# Mutating a nanobody against a DUF86 domain-containing protein

The target is a bacterial DUF86 domain-containing protein.

Target sequence: MPSRDWQLRVQDILQAAQDIEDFTADMTFEEFENNKMVVQSVFYNFVIIGEASNNIPDEIKMRDASIPWRIMGDMRNVMAHEYFQVSLRVVWQTVHRSLPPVITKLQDLIA

Starting nanobody, numbered sequentially along the chain: QVQLVESGGGLVQPGGSLRLSCAASGFDFDDYTMNWVRQPPGKGLEWVSAITVMLGLTYYADSVEGRFTIIRDNDKKMVYLQMTSLKTEDTAVYYCARVPYDYDVFFGVWGDPEGQGTQVTVSS

Co-folded model of the target and the binder:
């Protein structure tokens, strides 16, 4: 039977996204940008999302090409090496607008 | 109604610089990955650059990397293409295009041109 390790990587993405949602719950952007511990925790979870995305096999990625696999994977390098170039407002928008619908697609992929 | 209005093109010498602008209206700009595409004389469209919604990642065609910079301003609903070290092969009509943020730019889905484009001509 083929390995199902890719499902564990998708679950890693989903857990990291849930953690980001939990850490930013009931915050305004102003509270977020002034809370270094929450900001750093969000950055760490973007690294997890990117790393897990990069470990999903190409044949799995091809099952749903509408999932932005390369973009998610590239988040790892930006957060690890270039985080100072990303505005916190763009991070906030990513958390609240861009990420949730991708998470729905990932949930459907492993259902 | 959706509008994408390109401007800033012109005639420049090789090695010169231009900044193209794309003004967007009629859609939720913050939910779209924005692309620049170009049509060289007598050829089809070719992809130039993308800027994503997720973390504002930027991507470039190999032929322009290091010379062009894509920028978005969500407050003004603008996309820019800063072009430097222009070459004669950069001569084209330039268009901006949009795709929903959850499309992967690497599978050739950059959106169709919706505006008139802006002509860039690089010649001596």
């Amino acid at each position: 039977m083929p390995s199902r390790d890719w499902q564990l990587r998708v679950q890693d993405i989903l857990q990291a996204a849930q953690d980001i949602e939990d850490f930013t719950a009931d915050m305004t952007f102003e509270e977020f940008e002034n809370n270094k511990m929450v900001v750093q925790s969000v950055f760490y979870n973007f690294v997890i999302i990117g790393e897990a995305s990069n470990n999903i096999p190409d044949e799995i990625k091809m099952r749903d090409a509408s999932i932005p696999w390369r973009i998610m994977g590239d988040m790892r390098n930006v957060m690890a090496h270039e985080y100072f170039q990303v505005s916190l407002r763009v991070v906030w928008q990513t958390v609240h607008r861009s990420l949730p619908p991708v998470i729905t697609k990932l949930q459907d992929l492993i259902a | 109604q959706v509008q994408l209005v390109e401007s800033g093109g012109g005639l420049v010498q090789p090695g010169g610089s231009l900044r193209l602008s794309c003004a967007a209206s009629g859609f939720d700009f913050d939910d779209y990955t924005m692309n620049w595409v170009r049509q060289p004389p007598g050829k089809g469209l070719e992809w130039v650059s993308a800027i994503t919604v997720m973390l504002g990642l930027t991507y470039y065609a190999d032929s322009v990397e290091g010379r062009f910079t894509i920028i978005r301003d969500n407050d003004k609903k603008m996309v820019y293409l800063q072009m430097t070290s222009l070459k004669t092969e950069d001569t084209a009509v330039y268009y901006c295009a949009r795709v929903p943020y959850d499309y992967d730019v690497f599978f050739g889905v950059w959106g169709d041109p919706e505006g008139q484009g802006t002509q860039v001509t690089v010649s001596s």

All structures and binding effects here are computed rather than measured, and may be mistaken.

## Design 1: Leu59 and His101

The binder receives leucine in place of Tyr59 and histidine in place of Tyr101. Tyr59 lies against target Ile71 and Asp74, hydrogen-bonding to the latter, while Tyr101 rests on target Ser98 and Pro101.

The pair is predicted to impair binding. No reliable pose emerges, but leucine cannot donate a hydrogen bond to the aspartate, which may contribute.

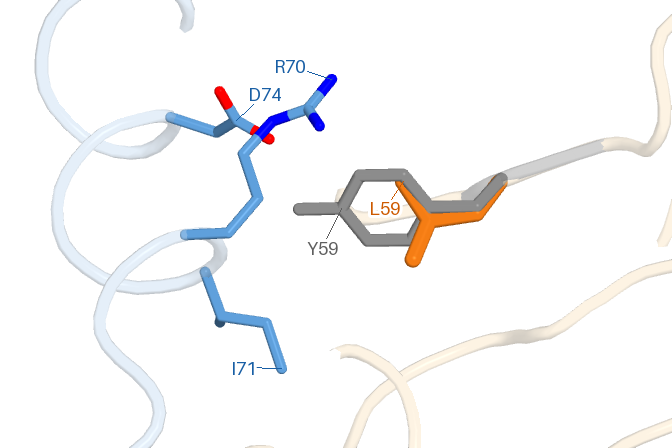
Leucine in place of Tyr59, laid onto the earlier pose, with the old side chain gray, the new one orange, and target Arg70, Ile71 and Asp74 blue. In every panel, a dashed line is a polar contact in that particular model; the text follows the consensus of the predictions, so the two can differ.

## Design 2: Tyr55 and Phe104

Next come tyrosine in place of Leu55 and phenylalanine in place of Asp104. Leu55 sits among target Met75, Met79, Val91 and Thr94, with a backbone hydrogen bond to Thr94. Asp104 touches target Pro68.

These mutations are predicted to impair binding, and their contacts are uncertain. A bulky, polar-tipped tyrosine may fit the largely hydrophobic patch poorly.

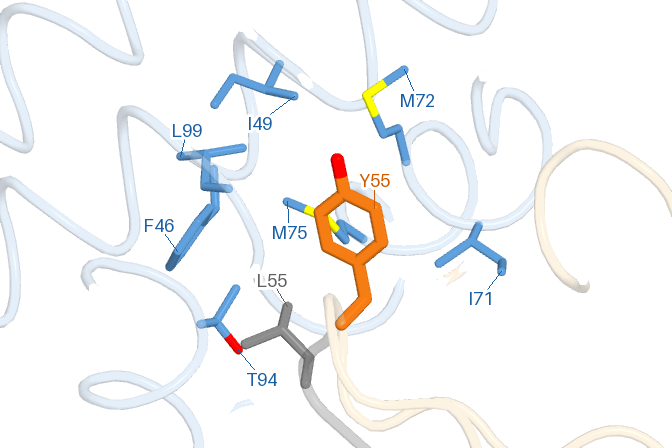
Tyrosine in place of Leu55, overlaid on the earlier pose near target Phe46, Met75 and Thr94.

## Design 3: Pro101 and Thr102

This design has proline in place of Tyr101, which meets target Ser98 and Pro101, and threonine in place of Asp102, which forms a salt bridge with target Lys105.

The prediction is impaired binding. Without a dependable pose, losing the ring or the charge is only a possible explanation.

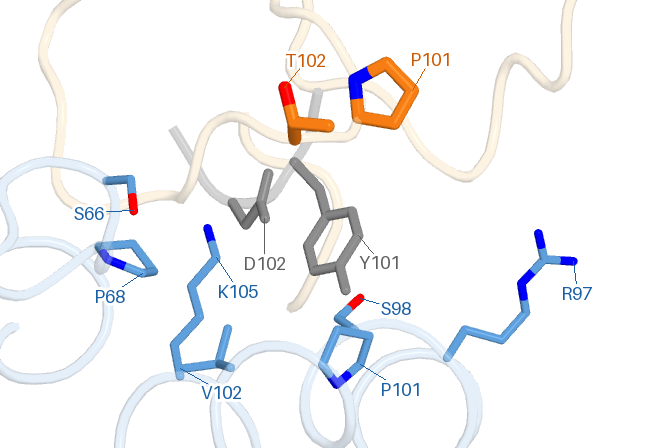
Proline and threonine in place of Tyr101 and Asp102, overlaid near target Ser98, Pro101 and Lys105.

## Design 4: Val101 and Trp102

Valine goes in place of Tyr101, beside target Ser98 and Pro101, and tryptophan in place of Asp102, the partner of target Lys105.

Relative to the start, this is predicted to impair binding. The geometry is unresolved, though the result suggests that a ring next door cannot simply replace the tyrosine and the salt bridge.

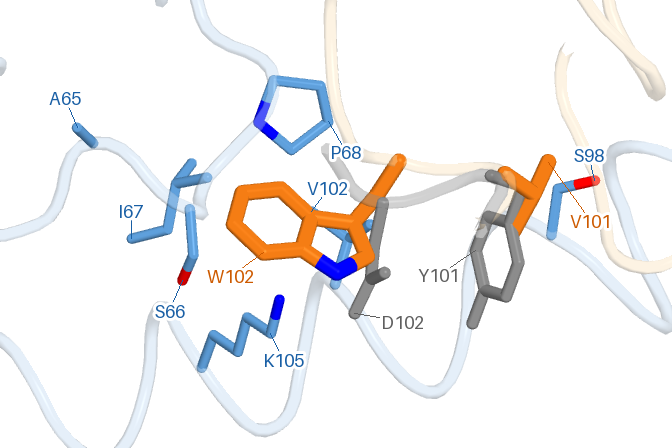
Valine and tryptophan in place of Tyr101 and Asp102, overlaid near target Pro68, Ser98 and Lys105.

## Design 5: Tyr55 and Ala104

Here tyrosine stands in place of Leu55, which contacts target Met75, Met79, Val91 and Thr94, and alanine in place of Asp104, which contacts target Pro68.

The combination is predicted to impair binding and yields no trustworthy pose. Tyr55 fares poorly with either a large or a small residue at 104, making it a suspect, although both designs also remove the aspartate.

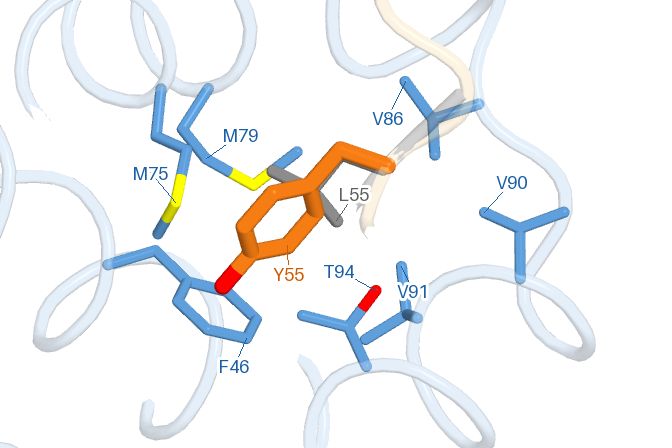
Tyrosine in place of Leu55, overlaid near target Met75, Met79 and Val91.

## Design 6: Thr53, Thr101 and Gly102

The mutations are threonine in place of both Val53 and Tyr101, and glycine in place of Asp102. Val53 grazes target Val90, Thr94 and Ser98; Tyr101 meets target Ser98 and Pro101; Asp102 pairs with target Lys105.

Together they are predicted to impair binding. New contacts cannot be assigned, but smaller side chains may leave the binder's loop poorly supported.

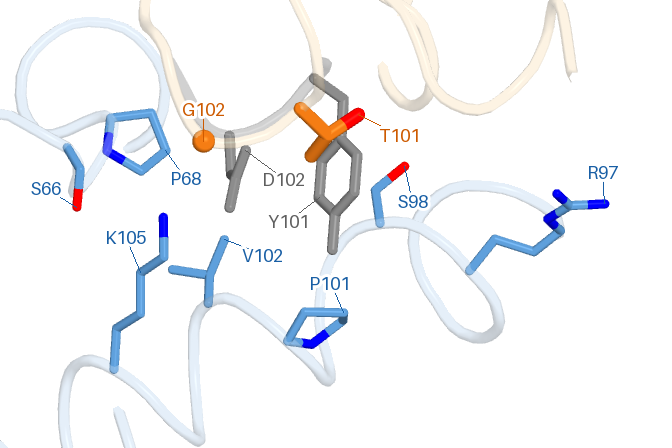
Threonine and glycine in place of Tyr101 and Asp102, overlaid near target Ser98, Pro101 and Lys105.

## Design 7: Gln53 and Met107

Glutamine goes in place of Val53, which brushes target Val90, Thr94 and Ser98, and methionine in place of Phe107, which rests on target Ala65.

Predicted binding is essentially unchanged, so the start remains the running best. Gln53 hydrogen-bonds to target Ser98, but Met107 finds no lasting partner and binder Tyr59 leaves target Ile71. Gains and losses may cancel.

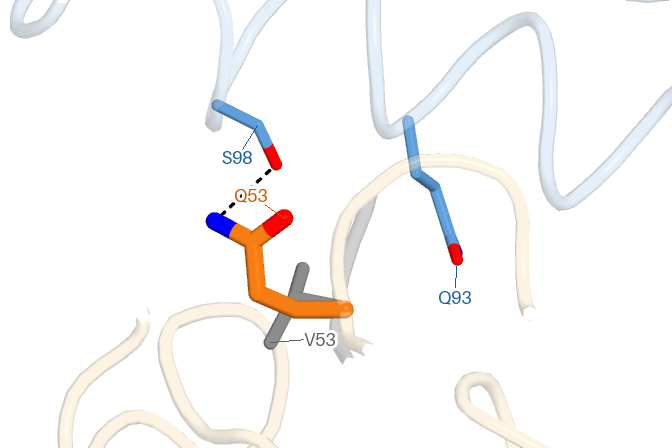
Glutamine in place of Val53, with target Gln93 and Ser98.

## Design 8: Phe54, Ile57 and Gln106

This design puts phenylalanine in place of Met54, isoleucine in place of Leu57 and glutamine in place of Phe106. Met54 contacts target Ile71, Thr94, Ser98, Leu99 and Val102; Leu57 contacts target Ile71, Asp74 and Val78; Phe106 lies against target Arg70.

The set is predicted to improve binding and becomes the running best. Phe54 spans target Pro68, Ile71, Met75, Ser98 and Val102, and Ile57 meets target Asp74, Met75 and Val78. Gln106 has no stable contact. Binder Val53 gains backbone hydrogen bonds to target Thr94 and Ser98, while Asp104 reaches target Arg70. The rigid ring may fill the space between the target's helices better than methionine, though its contribution is not isolated.

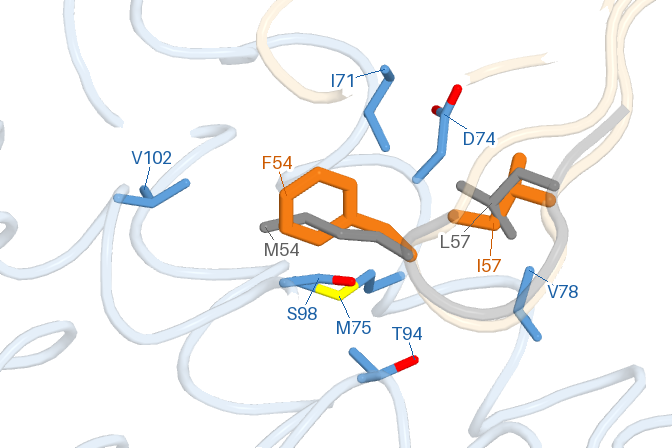
Phenylalanine and isoleucine in place of Met54 and Leu57, with target Ile71, Met75, Val78 and Val102.

## Design 9: Pro105 and Leu106

The binder takes proline in place of Val105, which touches target Ile71, and leucine in place of the unengaged Gln106.

Binding is predicted to improve, and both mutations are kept. Pro105 stays on target Ile71, and Leu106 lies against target Arg70, which now forms a salt bridge with binder Asp104. Binder Tyr101 hydrogen-bonds to target Lys105. These gains may outweigh the packing lost by binder Tyr59, Tyr101 and Asp104 on target Ile71, Pro101 and Pro68, respectively. Proline may also steady the loop by restricting its backbone.

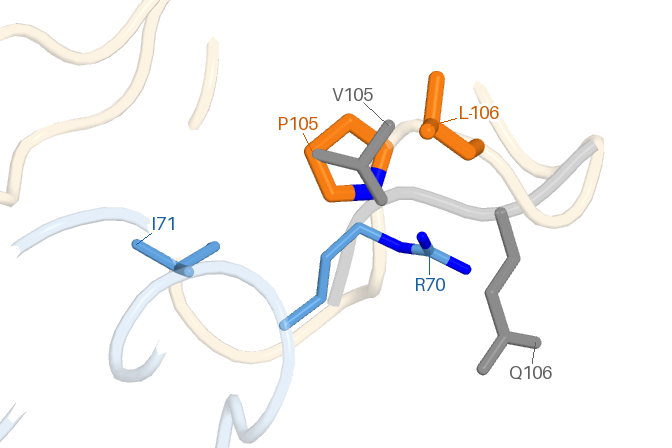
Proline and leucine in place of Val105 and Gln106, with target Arg70 and Ile71.

## Design 10: Gln102 and Asp107

Glutamine goes in place of Asp102, which touches target Ser66 and pairs with target Lys105. Aspartate goes in place of Phe107, which now only skims target Arg70.

This is predicted to improve binding, giving a new running best. Gln102 rests on target Ser66 and Pro68, binder Tyr101 gains target Pro68 and Val102, and Asp107 makes no consistent contact. Better loop packing plausibly outweighs the lost salt bridges to target Lys105 and, from binder Asp28, to target Arg97.

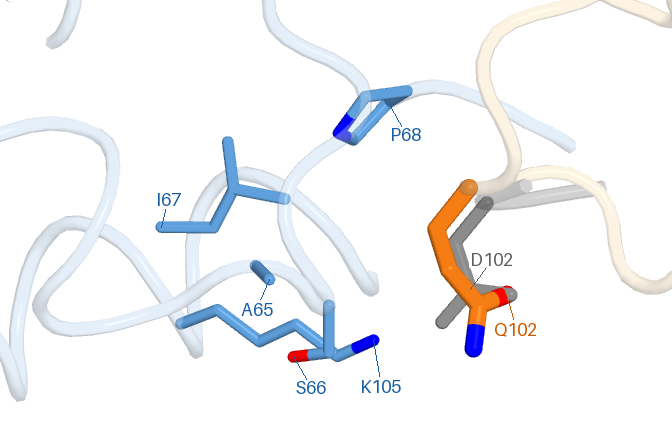
Glutamine in place of Asp102, with target Ser66, Pro68 and Lys105.

## Design 11: Leu54 and Leu59

Leucine appears in place of both Phe54 and Tyr59. Phe54 lies among target Pro68, Ile71, Met75, Ser98 and Val102, while Tyr59 hydrogen-bonds to target Asp74.

The change is predicted to impair binding severely. Leu54 no longer reaches target Val102, and Leu59 merely grazes target Ile71 and Asp74. Poorer filling and the missing hydroxyl are likely causes. Salt bridges from binder Asp28 and Asp31 to target Arg97 appear but do not compensate.

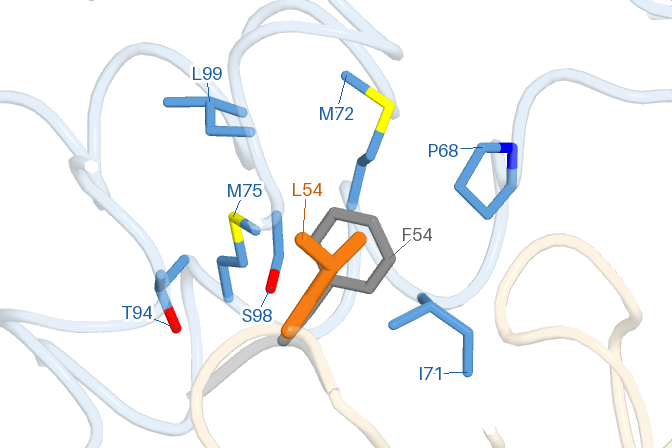
Leucine in place of Phe54, with target Pro68, Ile71, Met75 and Ser98.

## Design 12: Thr102 and Pro106

Now threonine stands in place of Gln102, which contacts target Ser66 and Pro68, and proline in place of Leu106, which contacts target Arg70.

Compared with the running best, these are predicted to impair binding. Both new residues make only glancing contact, and binder Tyr101 exchanges target Pro68, Val102 and Lys105 for target Pro101. The shorter side chains probably lack reach.

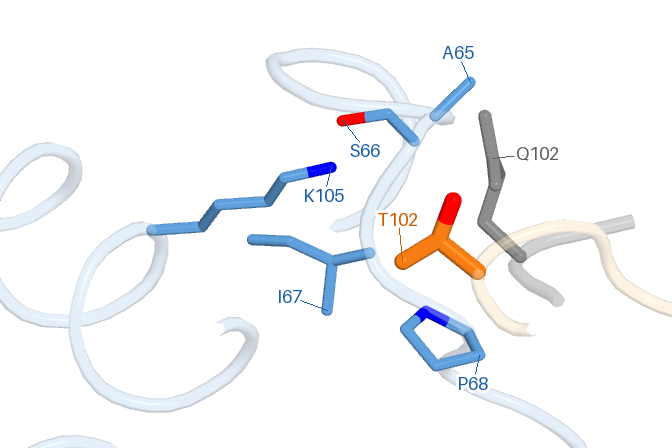
Threonine in place of Gln102, with target Ser66, Pro68 and Lys105.

## Design 13: Asn30 and Ala57

The design uses asparagine in place of Asp30, a salt-bridge partner of target Arg97, and alanine in place of Ile57, which covers target Asp74, Met75 and Val78.

Predicted binding is greatly impaired. Asn30 still touches the arginine but lacks the charge, and Ala57 just brushes target Val78. Hydrogen bonds to target Ser98 and Lys105 also disappear. Lost charge pairing, lost hydrophobic bulk or both could be responsible.

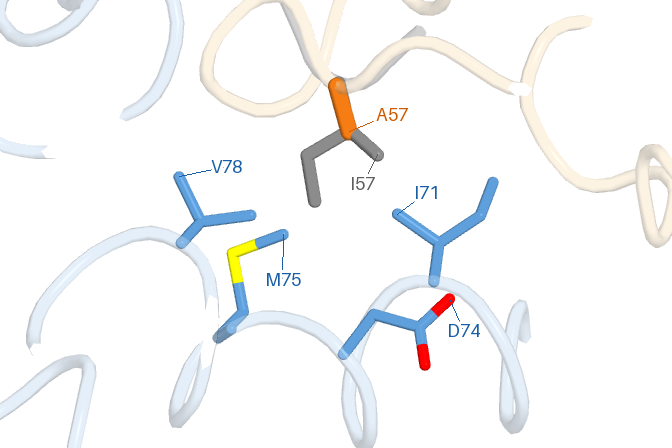
Alanine in place of Ile57, with target Asp74, Met75 and Val78.

## Design 14: Thr101 and Thr102

Threonine goes in place of both Tyr101 and Gln102. Tyr101 rests on target Pro68 and Val102 and hydrogen-bonds to target Lys105; Gln102 meets target Ser66 and Pro68.

The mutations are predicted to impair binding. Both threonines only skim the surface around target Pro68, suggesting that a hydroxyl on a short side chain cannot replace the reach of the originals.

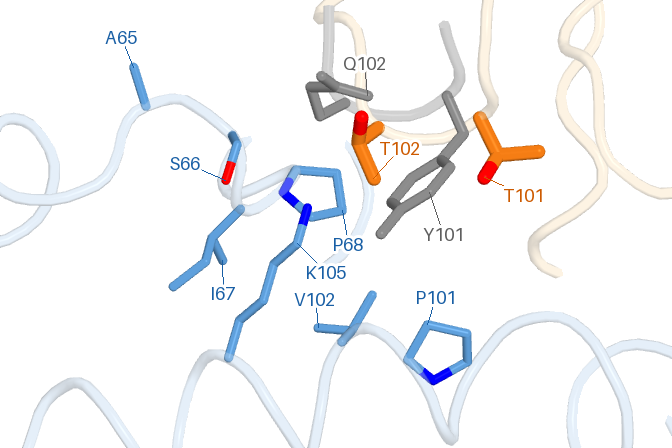
Threonines in place of Tyr101 and Gln102, with target Ser66, Pro68, Val102 and Lys105.

## Design 15: Thr55, Trp59 and Ala105

This design combines threonine in place of Leu55, tryptophan in place of Tyr59 and alanine in place of Pro105. Leu55 nestles among target Phe46, Met75, Met79, Val91 and Thr94; Tyr59 hydrogen-bonds to target Asp74; Pro105 touches target Ile71.

A large impairment of binding is predicted, with no reliable pose. Small, polar threonine may underfill the hydrophobic patch, but the other mutations could matter as much.

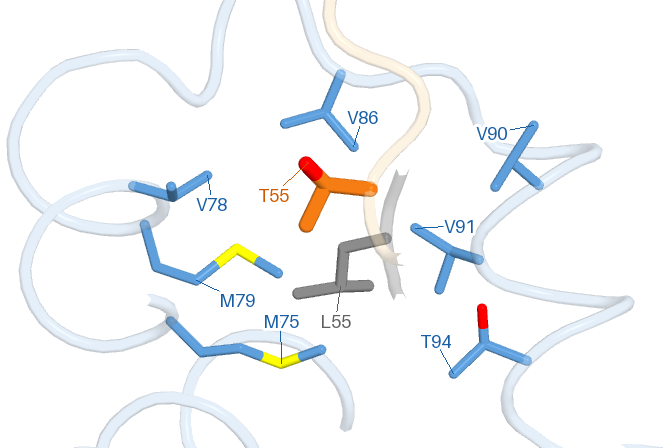
Threonine in place of Leu55, overlaid on the earlier pose near target Met75, Met79 and Val91.

## Design 16: Glu101 and Ser102

Glutamate goes in place of Tyr101, which engages target Pro68, Val102 and Lys105, and serine in place of Gln102, which touches target Ser66 and Pro68.

The pair is predicted to impair binding. Glu101 lies against target Pro68 and Ile71 without pairing with the lysine, and Ser102 keeps only target Ser66. Binder Phe54 shifts its contacts, and Leu106 leaves target Arg70. A charge probably suits this nonpolar spot less well than a ring.

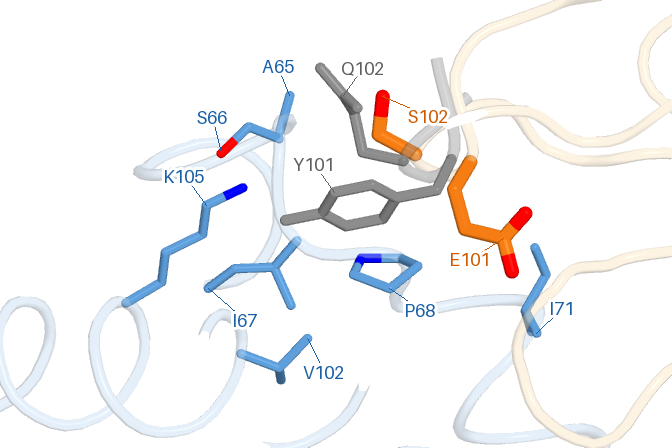
Glutamate and serine in place of Tyr101 and Gln102, with target Ser66, Pro68 and Ile71.

## The best design and its lessons

Design 10 is the overall best, carrying Phe54, Ile57, Gln102, Pro105, Leu106 and Asp107. It is predicted to bind far better than the start, with a confidently modelled interface.

Final sequence: QVQLVESGGGLVQPGGSLRLSCAASGFDFDDYTMNWVRQPPGKGLEWVSAITVFLGITYYADSVEGRFTIIRDNDKKMVYLQMTSLKTEDTAVYYCARVPYQYDPLDGVWGDPEGQGTQVTVSS

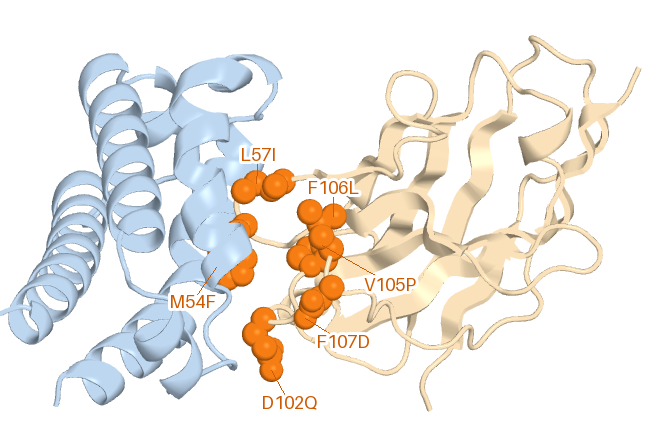
The final complex, with the target pale blue, the binder pale orange and the mutated side chains as orange spheres.

The predictions favor a hydrophobic center on the binder: an aromatic ring at 54, leucine at 55 and a branched aliphatic side chain at 57, all gathered around target Met75. Polar partners surround it, with Tyr59 hydrogen-bonding to target Asp74, and Asp30 and Asp104 pairing with target Arg97 and Arg70. Along the binder's long loop, they favor tyrosine at 101 and glutamine at 102 against target Pro68, proline at 105 against target Ile71, and leucine at 106 against target Arg70. Position 107 appears not to need a contact.

Because mutations always come in groups, these preferences are inferences. The predictions argue against shrinking binder positions 54 or 57, putting polar groups at 55, replacing Tyr59 or Tyr101, and trading close packing for extra salt bridges.